# Designing a minibinder for a Halobacteriales transcriptional regulator

The target is a transcriptional regulator from Halobacteriales.

Target sequence: MAQDREHNESGQFVPEYSDEDVLGVFETVDGPVILSSDVVEELGCALETARQKLISLHEEGRLGRRKAGGRSLWWLVEDSGGDSE

Starting binder sequence: SDEKFKELIDDMKEAIDNIREMAEEVNFDENAFLAADNLRRIRRGLIANRDEFSEEVYELLKSTYDSLVKQFIELLKRSEEEASQ

Backbone model:
């Protein structure tokens, strides 16, 4: 309730955004890939927060990453062992 | 409707061209962003106009979209593996 709303800098960039929140951006933009700016736009987080979460998911093998034109494209790695139906 | 079907087909043709040029390594980064944008528009068009297509037409369009997404992601994966060390 009285978390980040009282001080804009404290906690607003704290990652209260779960992996599920970021993965939900893929459903919202209806695309096979997303940009960091898509995460910012959909979740209302800072750009640095979006990048850190995406990088973390990539390091865990959950997302693929391709650097293109000074930005990155991210996609879900669903084919890793997801060969059922 | 006929108009919505033609818009989707045009978006698919553009995505196919983008993906083909990516495979030929012609303006890869630019085509990757264009393909991403076209694939989002196709996905959104399929969702928004679901009732405008017969089940048979929808399944064909969805299958084509899924194939394009797979090709697009494979190209991104291969290019990243070759570029990164």
């Amino acid at each position: 309730m009285a978390q980040d709303r009282e001080h804009n800098e404290s906690g607003q960039f704290v990652p209260e955004y779960s992996d599920e929140d970021v993965l939900g951006v893929f459903e919202t933009v209806d695309g096979p890939v997303i940009l960091s700016s898509d995460v910012v736009e959909e979740l209302g987080c800072a750009l640095e927060t979006a990048r850190q979460k995406l990088i973390s998911l990539h390091e865990e093998g959950r997302l693929g990453r391709r650097k293109a034109g000074g930005r990155s494209l991210w996609w879900l790695v669903e084919d890793s062992g997801g060969d059922s139906e | 409707s006929d108009e919505k079907f033609k818009e989707l087909i045009d978006d698919m043709k553009e995505a196919i061209d983008n993906i083909r040029e990516m495979a030929e390594e012609v303006n890869f980064d630019e085509n990757a962003f264009l393909a991403a944008d076209n694939l989002r528009r196709i996905r959104r068009g399929l969702i928004a106009n679901r009732d405008e297509f017969s089940e048979e037409v929808y399944e064909l369009l969805k299958s084509t979209y899924d194939s394009l997404v797979k090709q697009f992601i494979e190209l991104l994966k291969r290019s990243e593996e070759e570029a990164s060390q």

Every structure here is computed, so each effect on binding is a prediction rather than a measurement.

## The face of helix 2

What happens with asparagine in place of Asp29 and valine in place of Phe33, both on the binder's helix 2?

Result: The modelled interface deteriorates sharply, and the starting design remains the incumbent, the best so far. Asp29 forms a salt bridge with target Arg66 and a hydrogen bond to the backbone of target Gly69. Neutral asparagine gives up both, though it hydrogen-bonds to Arg66. Phe33 rests against target Leu35, Ala68, Arg71 and Leu73, a patch the smaller valine hardly reaches. Either swap could be responsible.

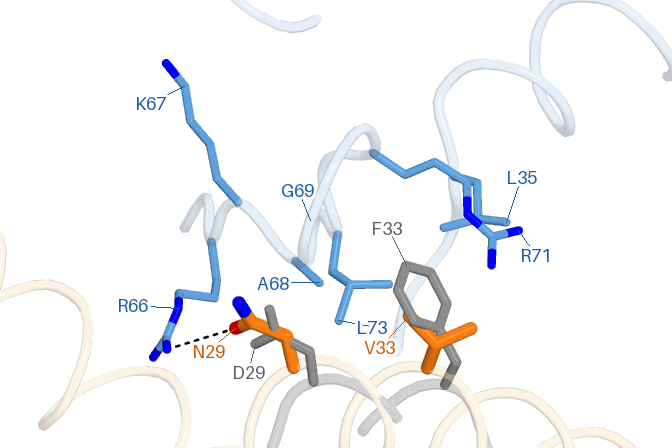
Asparagine in place of Asp29 and valine in place of Phe33 near target Arg66, Ala68 and Leu73, with old side chains gray, new ones orange and target residues blue. Throughout, dashed lines are the polar contacts of just the one model drawn; the description keeps to bonds found in a majority of the models.

How does the design fare with lysine in place of Ile47, farther along helix 2?

Result: It is superior by the score and becomes the incumbent. Isoleucine only grazes target Asp30, whereas lysine lies against it and forms a salt bridge. A long, positively charged side chain seems a better partner for this acidic loop residue.

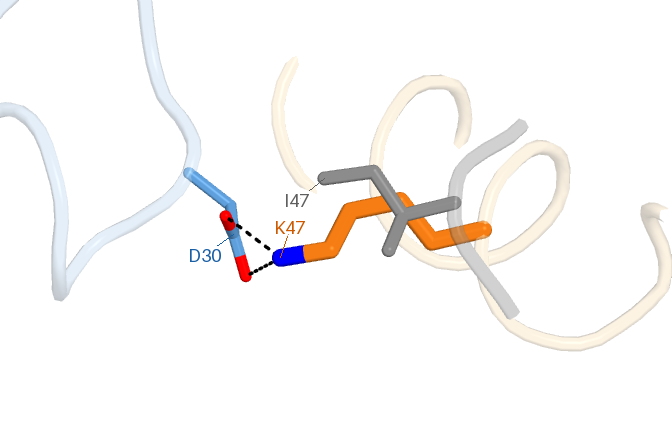
Lysine in place of Ile47, beside target Asp30.

What about tyrosine in place of Arg40 on the same helix?

Result: This design is far inferior by the score, so Arg40 stays. Arginine makes a salt bridge with target Asp38 and a hydrogen bond to the backbone of target Val33. Tyrosine leans on target Val29 and Asp30 but supplies neither link, and binder Arg44 loses its hydrogen bond to the target backbone. New contacts elsewhere, including a salt bridge from binder Arg43 to target Asp30, apparently cannot compensate.

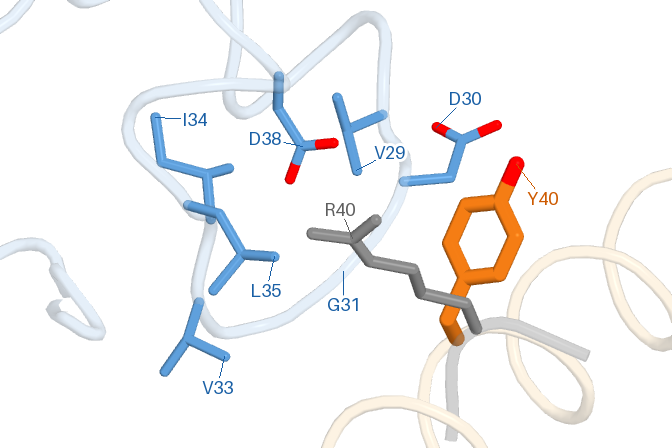
Tyrosine in place of Arg40, with target Val29, Asp30, Val33 and Asp38.

## Helix 3, Trp75 and Pro32 of the target

What does valine in place of Leu76 do on the binder's helix 3?

Result: The modelled interface deteriorates badly, and the swap is dropped. Leucine spans Arg66, Leu73 and Trp75 on the target's strands, while valine holds only Trp75. Both side chains are hydrophobic, so valine's shorter reach is the likely problem.

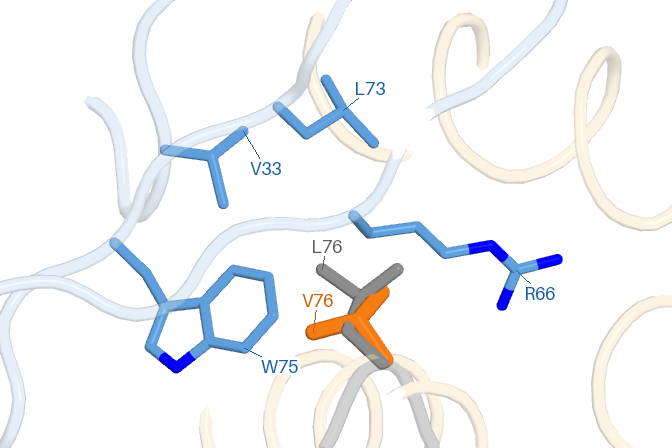
Valine in place of Leu76, with target Arg66, Leu73 and Trp75.

And alanine in place of the neighbouring Lys77?

Result: The modelled interface improves, and Ala77 joins Lys47 in the incumbent. Both lysine and alanine touch target Trp75, so the contacts do not explain the gain. Alanine's strong preference for helices may contribute.

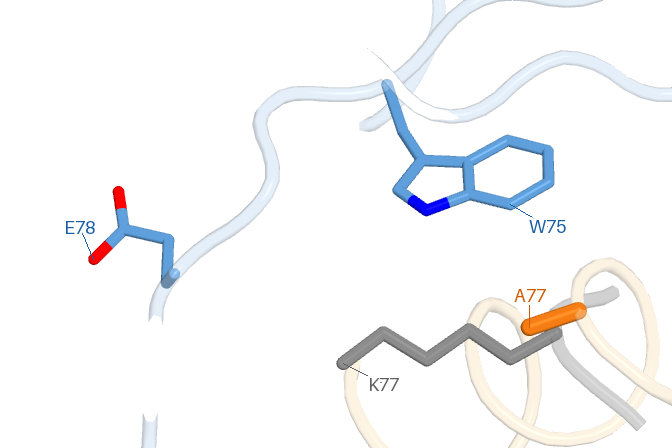
Alanine in place of Lys77, near target Trp75 and Glu78.

How does helix 3 respond to tryptophan in place of Tyr65 and leucine in place of Val69?

Result: The design is inferior by the score, and neither swap is kept. Tyrosine skims target Asp30 and Pro32, while tryptophan settles against the proline. Leucine touches that proline just as valine does. Despite gains along helix 2, binder Phe72 loses its own contact with Pro32, suggesting that the larger pair displaces a useful neighbour.

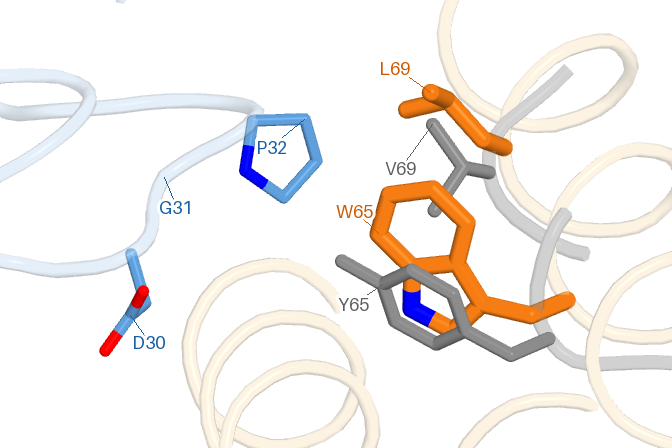
Tryptophan in place of Tyr65 and leucine in place of Val69, with target Asp30, Gly31 and Pro32.

What follows from valine in place of Ile73, also on binder helix 3?

Result: The modelled interface deteriorates, leaving the incumbent unchanged. Valine is one carbon smaller but still meets target Trp75, so the local contact offers little explanation. Elsewhere, binder Glu80 gains contacts while binder Asp29 and Arg40 lose links to target Gly69 and Gly31, respectively. The binder may sit a little differently.

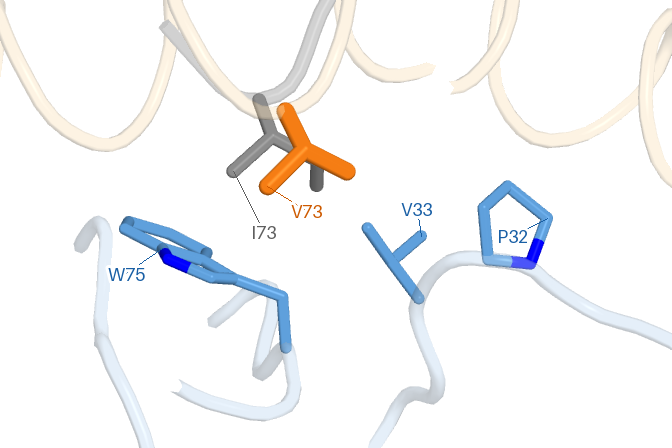
Valine in place of binder Ile73, with target Pro32, Val33 and Trp75.

## Around the target's Arg66 and Pro32

What comes of methionine in place of Asp29 on helix 2, together with phenylalanine in place of Leu76 on helix 3?

Result: By the score this design is far inferior, and it is set aside. In the incumbent, Asp29 hydrogen-bonds to the backbone of target Gly69, and Leu76 nestles among target Arg66, Leu73 and Trp75. The altered binder cannot be placed reliably, so its contacts are unknown. A lost polar link and an oversized ring are both plausible causes.

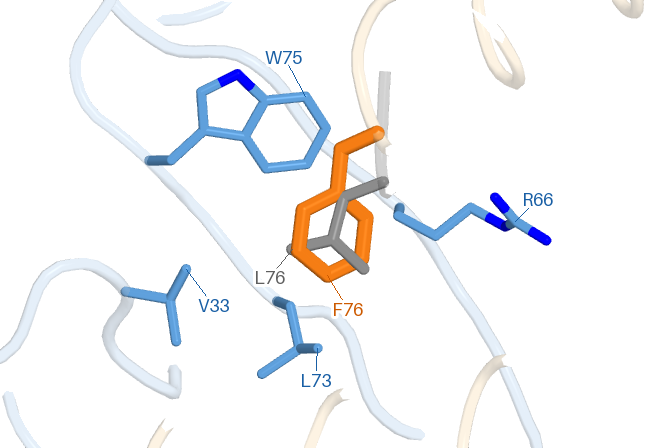
Phenylalanine in place of Leu76, with target Val33, Arg66, Leu73 and Trp75.

How about leucine in place of Phe28 and alanine in place of Leu39, both on helix 2?

Result: The modelled interface deteriorates, and the incumbent stands. Phe28 lies against target Arg66, which leucine only brushes. Alanine retains Leu39's contact with target Pro32, but binder Phe72 loses its hold there. Aromatic rings pair well with arginine's flat, charged end, so losing the ring may matter, although the two swaps cannot be separated.

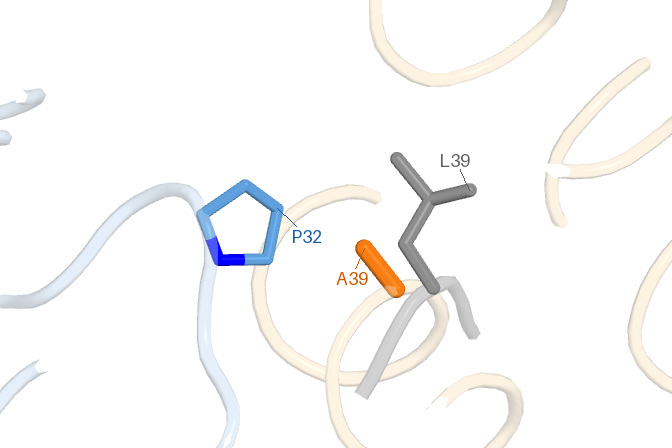
Alanine in place of Leu39, beside target Pro32.

What if the only swap is arginine in place of Leu39?

Result: A large deterioration in the modelled interface keeps leucine in place. Arginine still meets target Pro32 and adds a hydrogen bond to the backbone of target Asp30. However, binder Asp29, Phe33 and Arg40 lose contacts with target Gly69, Ala68 and Val29, respectively. Accommodating the long, charged side chain seems to disturb the fit along helix 2.

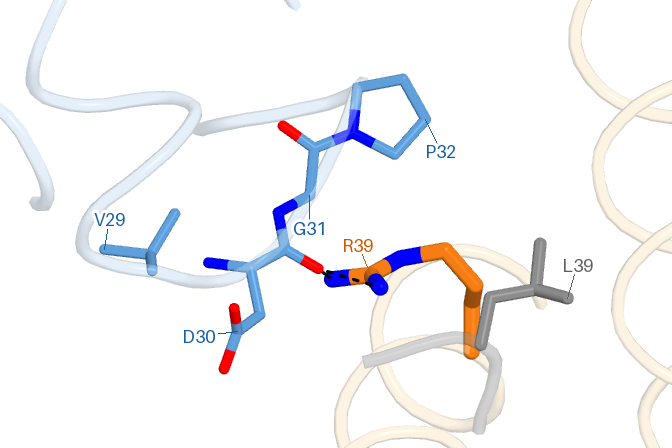
Arginine in place of Leu39, with target Val29, Asp30, Gly31 and Pro32.

## Helix 3 toward the binder's C terminus

What is the effect of alanine in place of Glu80 and glutamine in place of Ala83, near the tip of helix 3?

Result: The modelled interface improves, and both swaps enter the incumbent. Glu80 makes only glancing contact with target Arg66, whereas alanine sits against it. Ala83 has no consistent partner, but glutamine reaches target Arg66 and Lys67 and hydrogen-bonds to the Lys67 backbone. A small side chain may let the helix approach while a longer amide engages the strand, but the credit belongs to the pair.

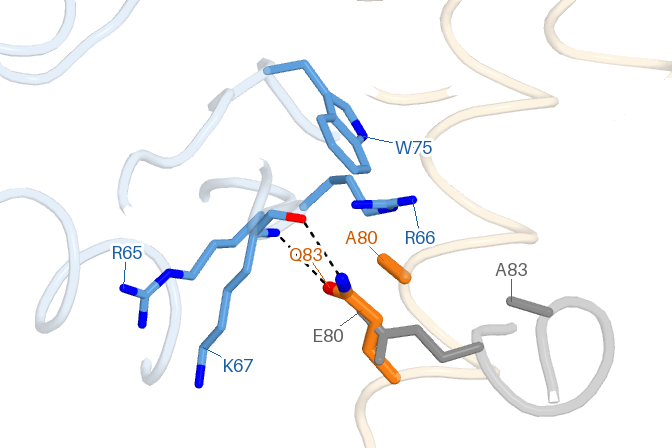
Alanine in place of Glu80 and glutamine in place of Ala83 near target Arg66 and Lys67, with the old binder overlaid on the new pose.

Where do lysine in place of Phe72 and leucine in place of Gln83 take this helix?

Result: The design is inferior by the score and is not carried forward. Phe72 covers target Pro32 and Val33, a nonpolar surface, while lysine finds no lasting contact. Leucine still touches target Arg66 but loses Lys67, and its side chain cannot make glutamine's hydrogen bond. Both losses may contribute.

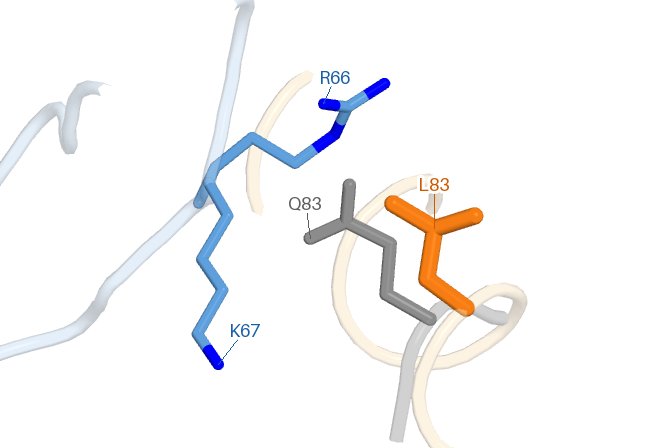
Leucine in place of Gln83, with target Arg66 and Lys67.

What happens with isoleucine in place of Val69 and arginine in place of Leu76, both on helix 3?

Result: The modelled interface deteriorates severely, and both swaps are discarded. Val69 ordinarily meets target Pro32, and Leu76 meets target Arg66, Leu73 and Trp75. The new design has no dependable binding position to compare. A positive charge beside Arg66 and its hydrophobic neighbours is a reasonable suspect, though isoleucine could share the blame.

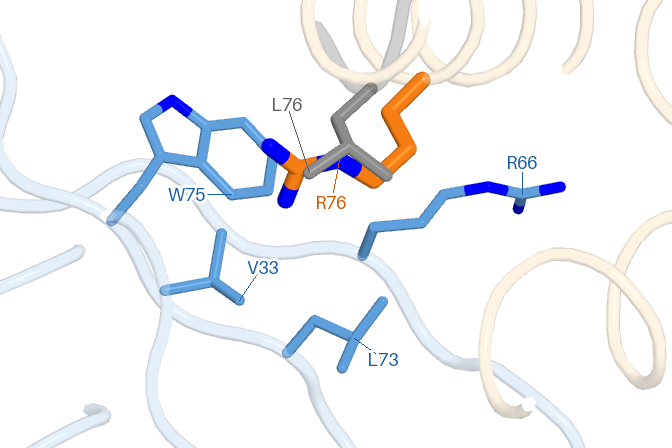
Arginine in place of Leu76, with target Val33, Arg66, Leu73 and Trp75.

How does tyrosine in place of Phe72 compare on the same helix?

Result: The modelled interface holds about level, and the incumbent keeps phenylalanine. Tyrosine covers the same target Pro32 and Val33, although binder Leu76 slips away from target Leu73. The shared ring probably does the work, with no evident benefit from the hydroxyl.

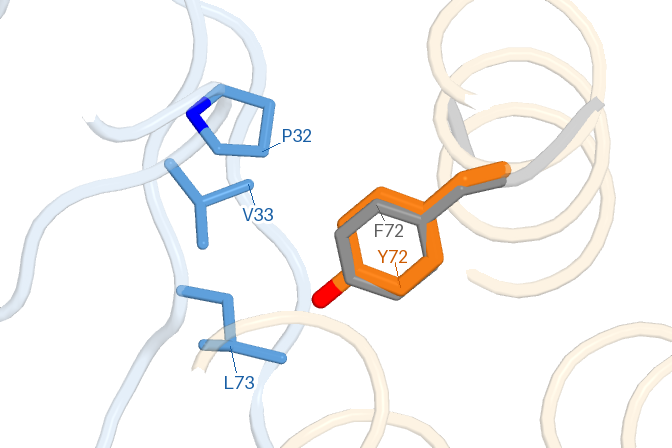
Tyrosine in place of Phe72, with target Pro32, Val33 and Leu73.

## The patch around the target's Leu35

What do leucine in place of Phe33 and leucine in place of Ala36 do on binder helix 2?

Result: The pair is inferior by the score, so the incumbent stays. Leu36 reaches target Val33 and Leu35, where alanine only skims Val33. Leu33 keeps the ring's contacts with target Ala68 and Arg71 but loses Leu35 and Leu73. Binder Leu39 and Phe72 also part from target Pro32, so the redistributed bulk appears to cost more than it adds.

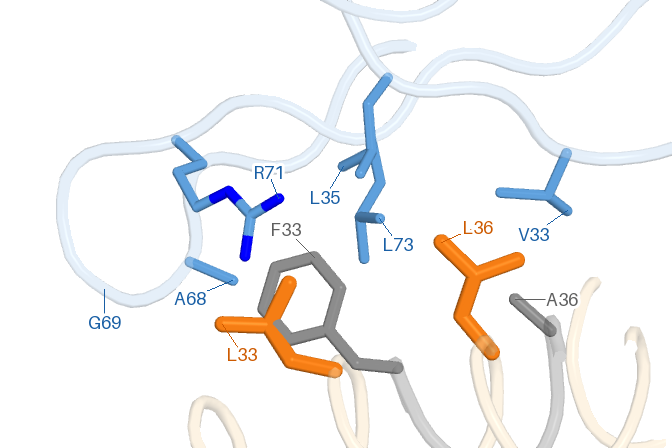
Leucines in place of Phe33 and Ala36, with target Val33, Leu35, Ala68, Arg71 and Leu73.

And isoleucine in place of binder Phe33, on its own?

Result: The modelled interface deteriorates, and phenylalanine is retained. Isoleucine meets target Leu73 but gives up Leu35, Ala68 and Arg71, while binder Ala77 loses target Trp75. This isolated swap suggests that hydrophobicity is not enough here and that the patch suits a broad, flat ring.

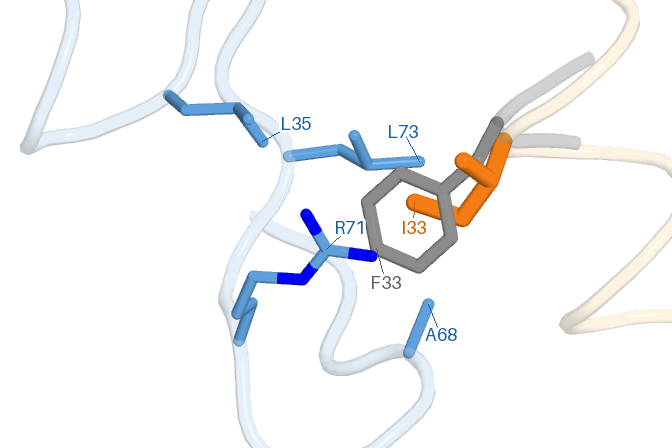
Isoleucine in place of Phe33, with target Leu35, Ala68, Arg71 and Leu73.

## The whole interface

The best design carries lysine in place of Ile47, alanine in place of Lys77, alanine in place of Glu80 and glutamine in place of Ala83. It is far superior to the start by the score, and its interface is predicted with confidence.

Final binder sequence: SDEKFKELIDDMKEAIDNIREMAEEVNFDENAFLAADNLRRIRRGLKANRDEFSEEVYELLKSTYDSLVKQFIELLARSAEEQSQ

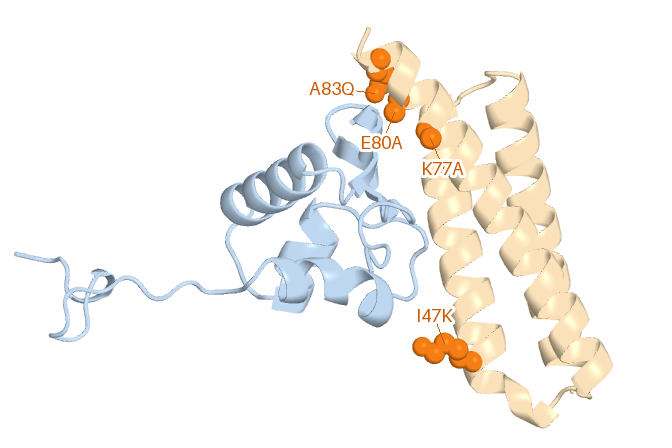
The final complex, with the target pale blue, the binder pale orange and side chains that differ from the start as orange spheres.

On binder helix 2, the predictions favor positive charges facing the target's acids: Arg40 for Asp38, and Arg44 and Lys47 for Asp30. They also favor the broad ring of Phe33 across target Leu35, Ala68, Arg71 and Leu73, and leucine at position 39 beside target Pro32. Binder Phe28 and Asp29 offer an aromatic face and a negative charge to target Arg66, though the evidence for keeping them comes only from paired swaps.

On helix 3, the predictions favor closely fitted hydrophobic side chains: Ile73 and Leu76 against target Trp75, and phenylalanine or tyrosine at position 72 over target Pro32 and Val33. Toward the tip, they prefer alanine at 77, and alanine at 80 combined with a glutamine at 83 that reaches the target backbone.

The changes to avoid, by these predictions, are shortening binder Ile73 or Leu76, replacing Phe33 with an aliphatic side chain, trading Arg40 for a neutral ring and putting positive charge into nonpolar positions such as 39. A new contact is expected to help most when the existing ones survive around it.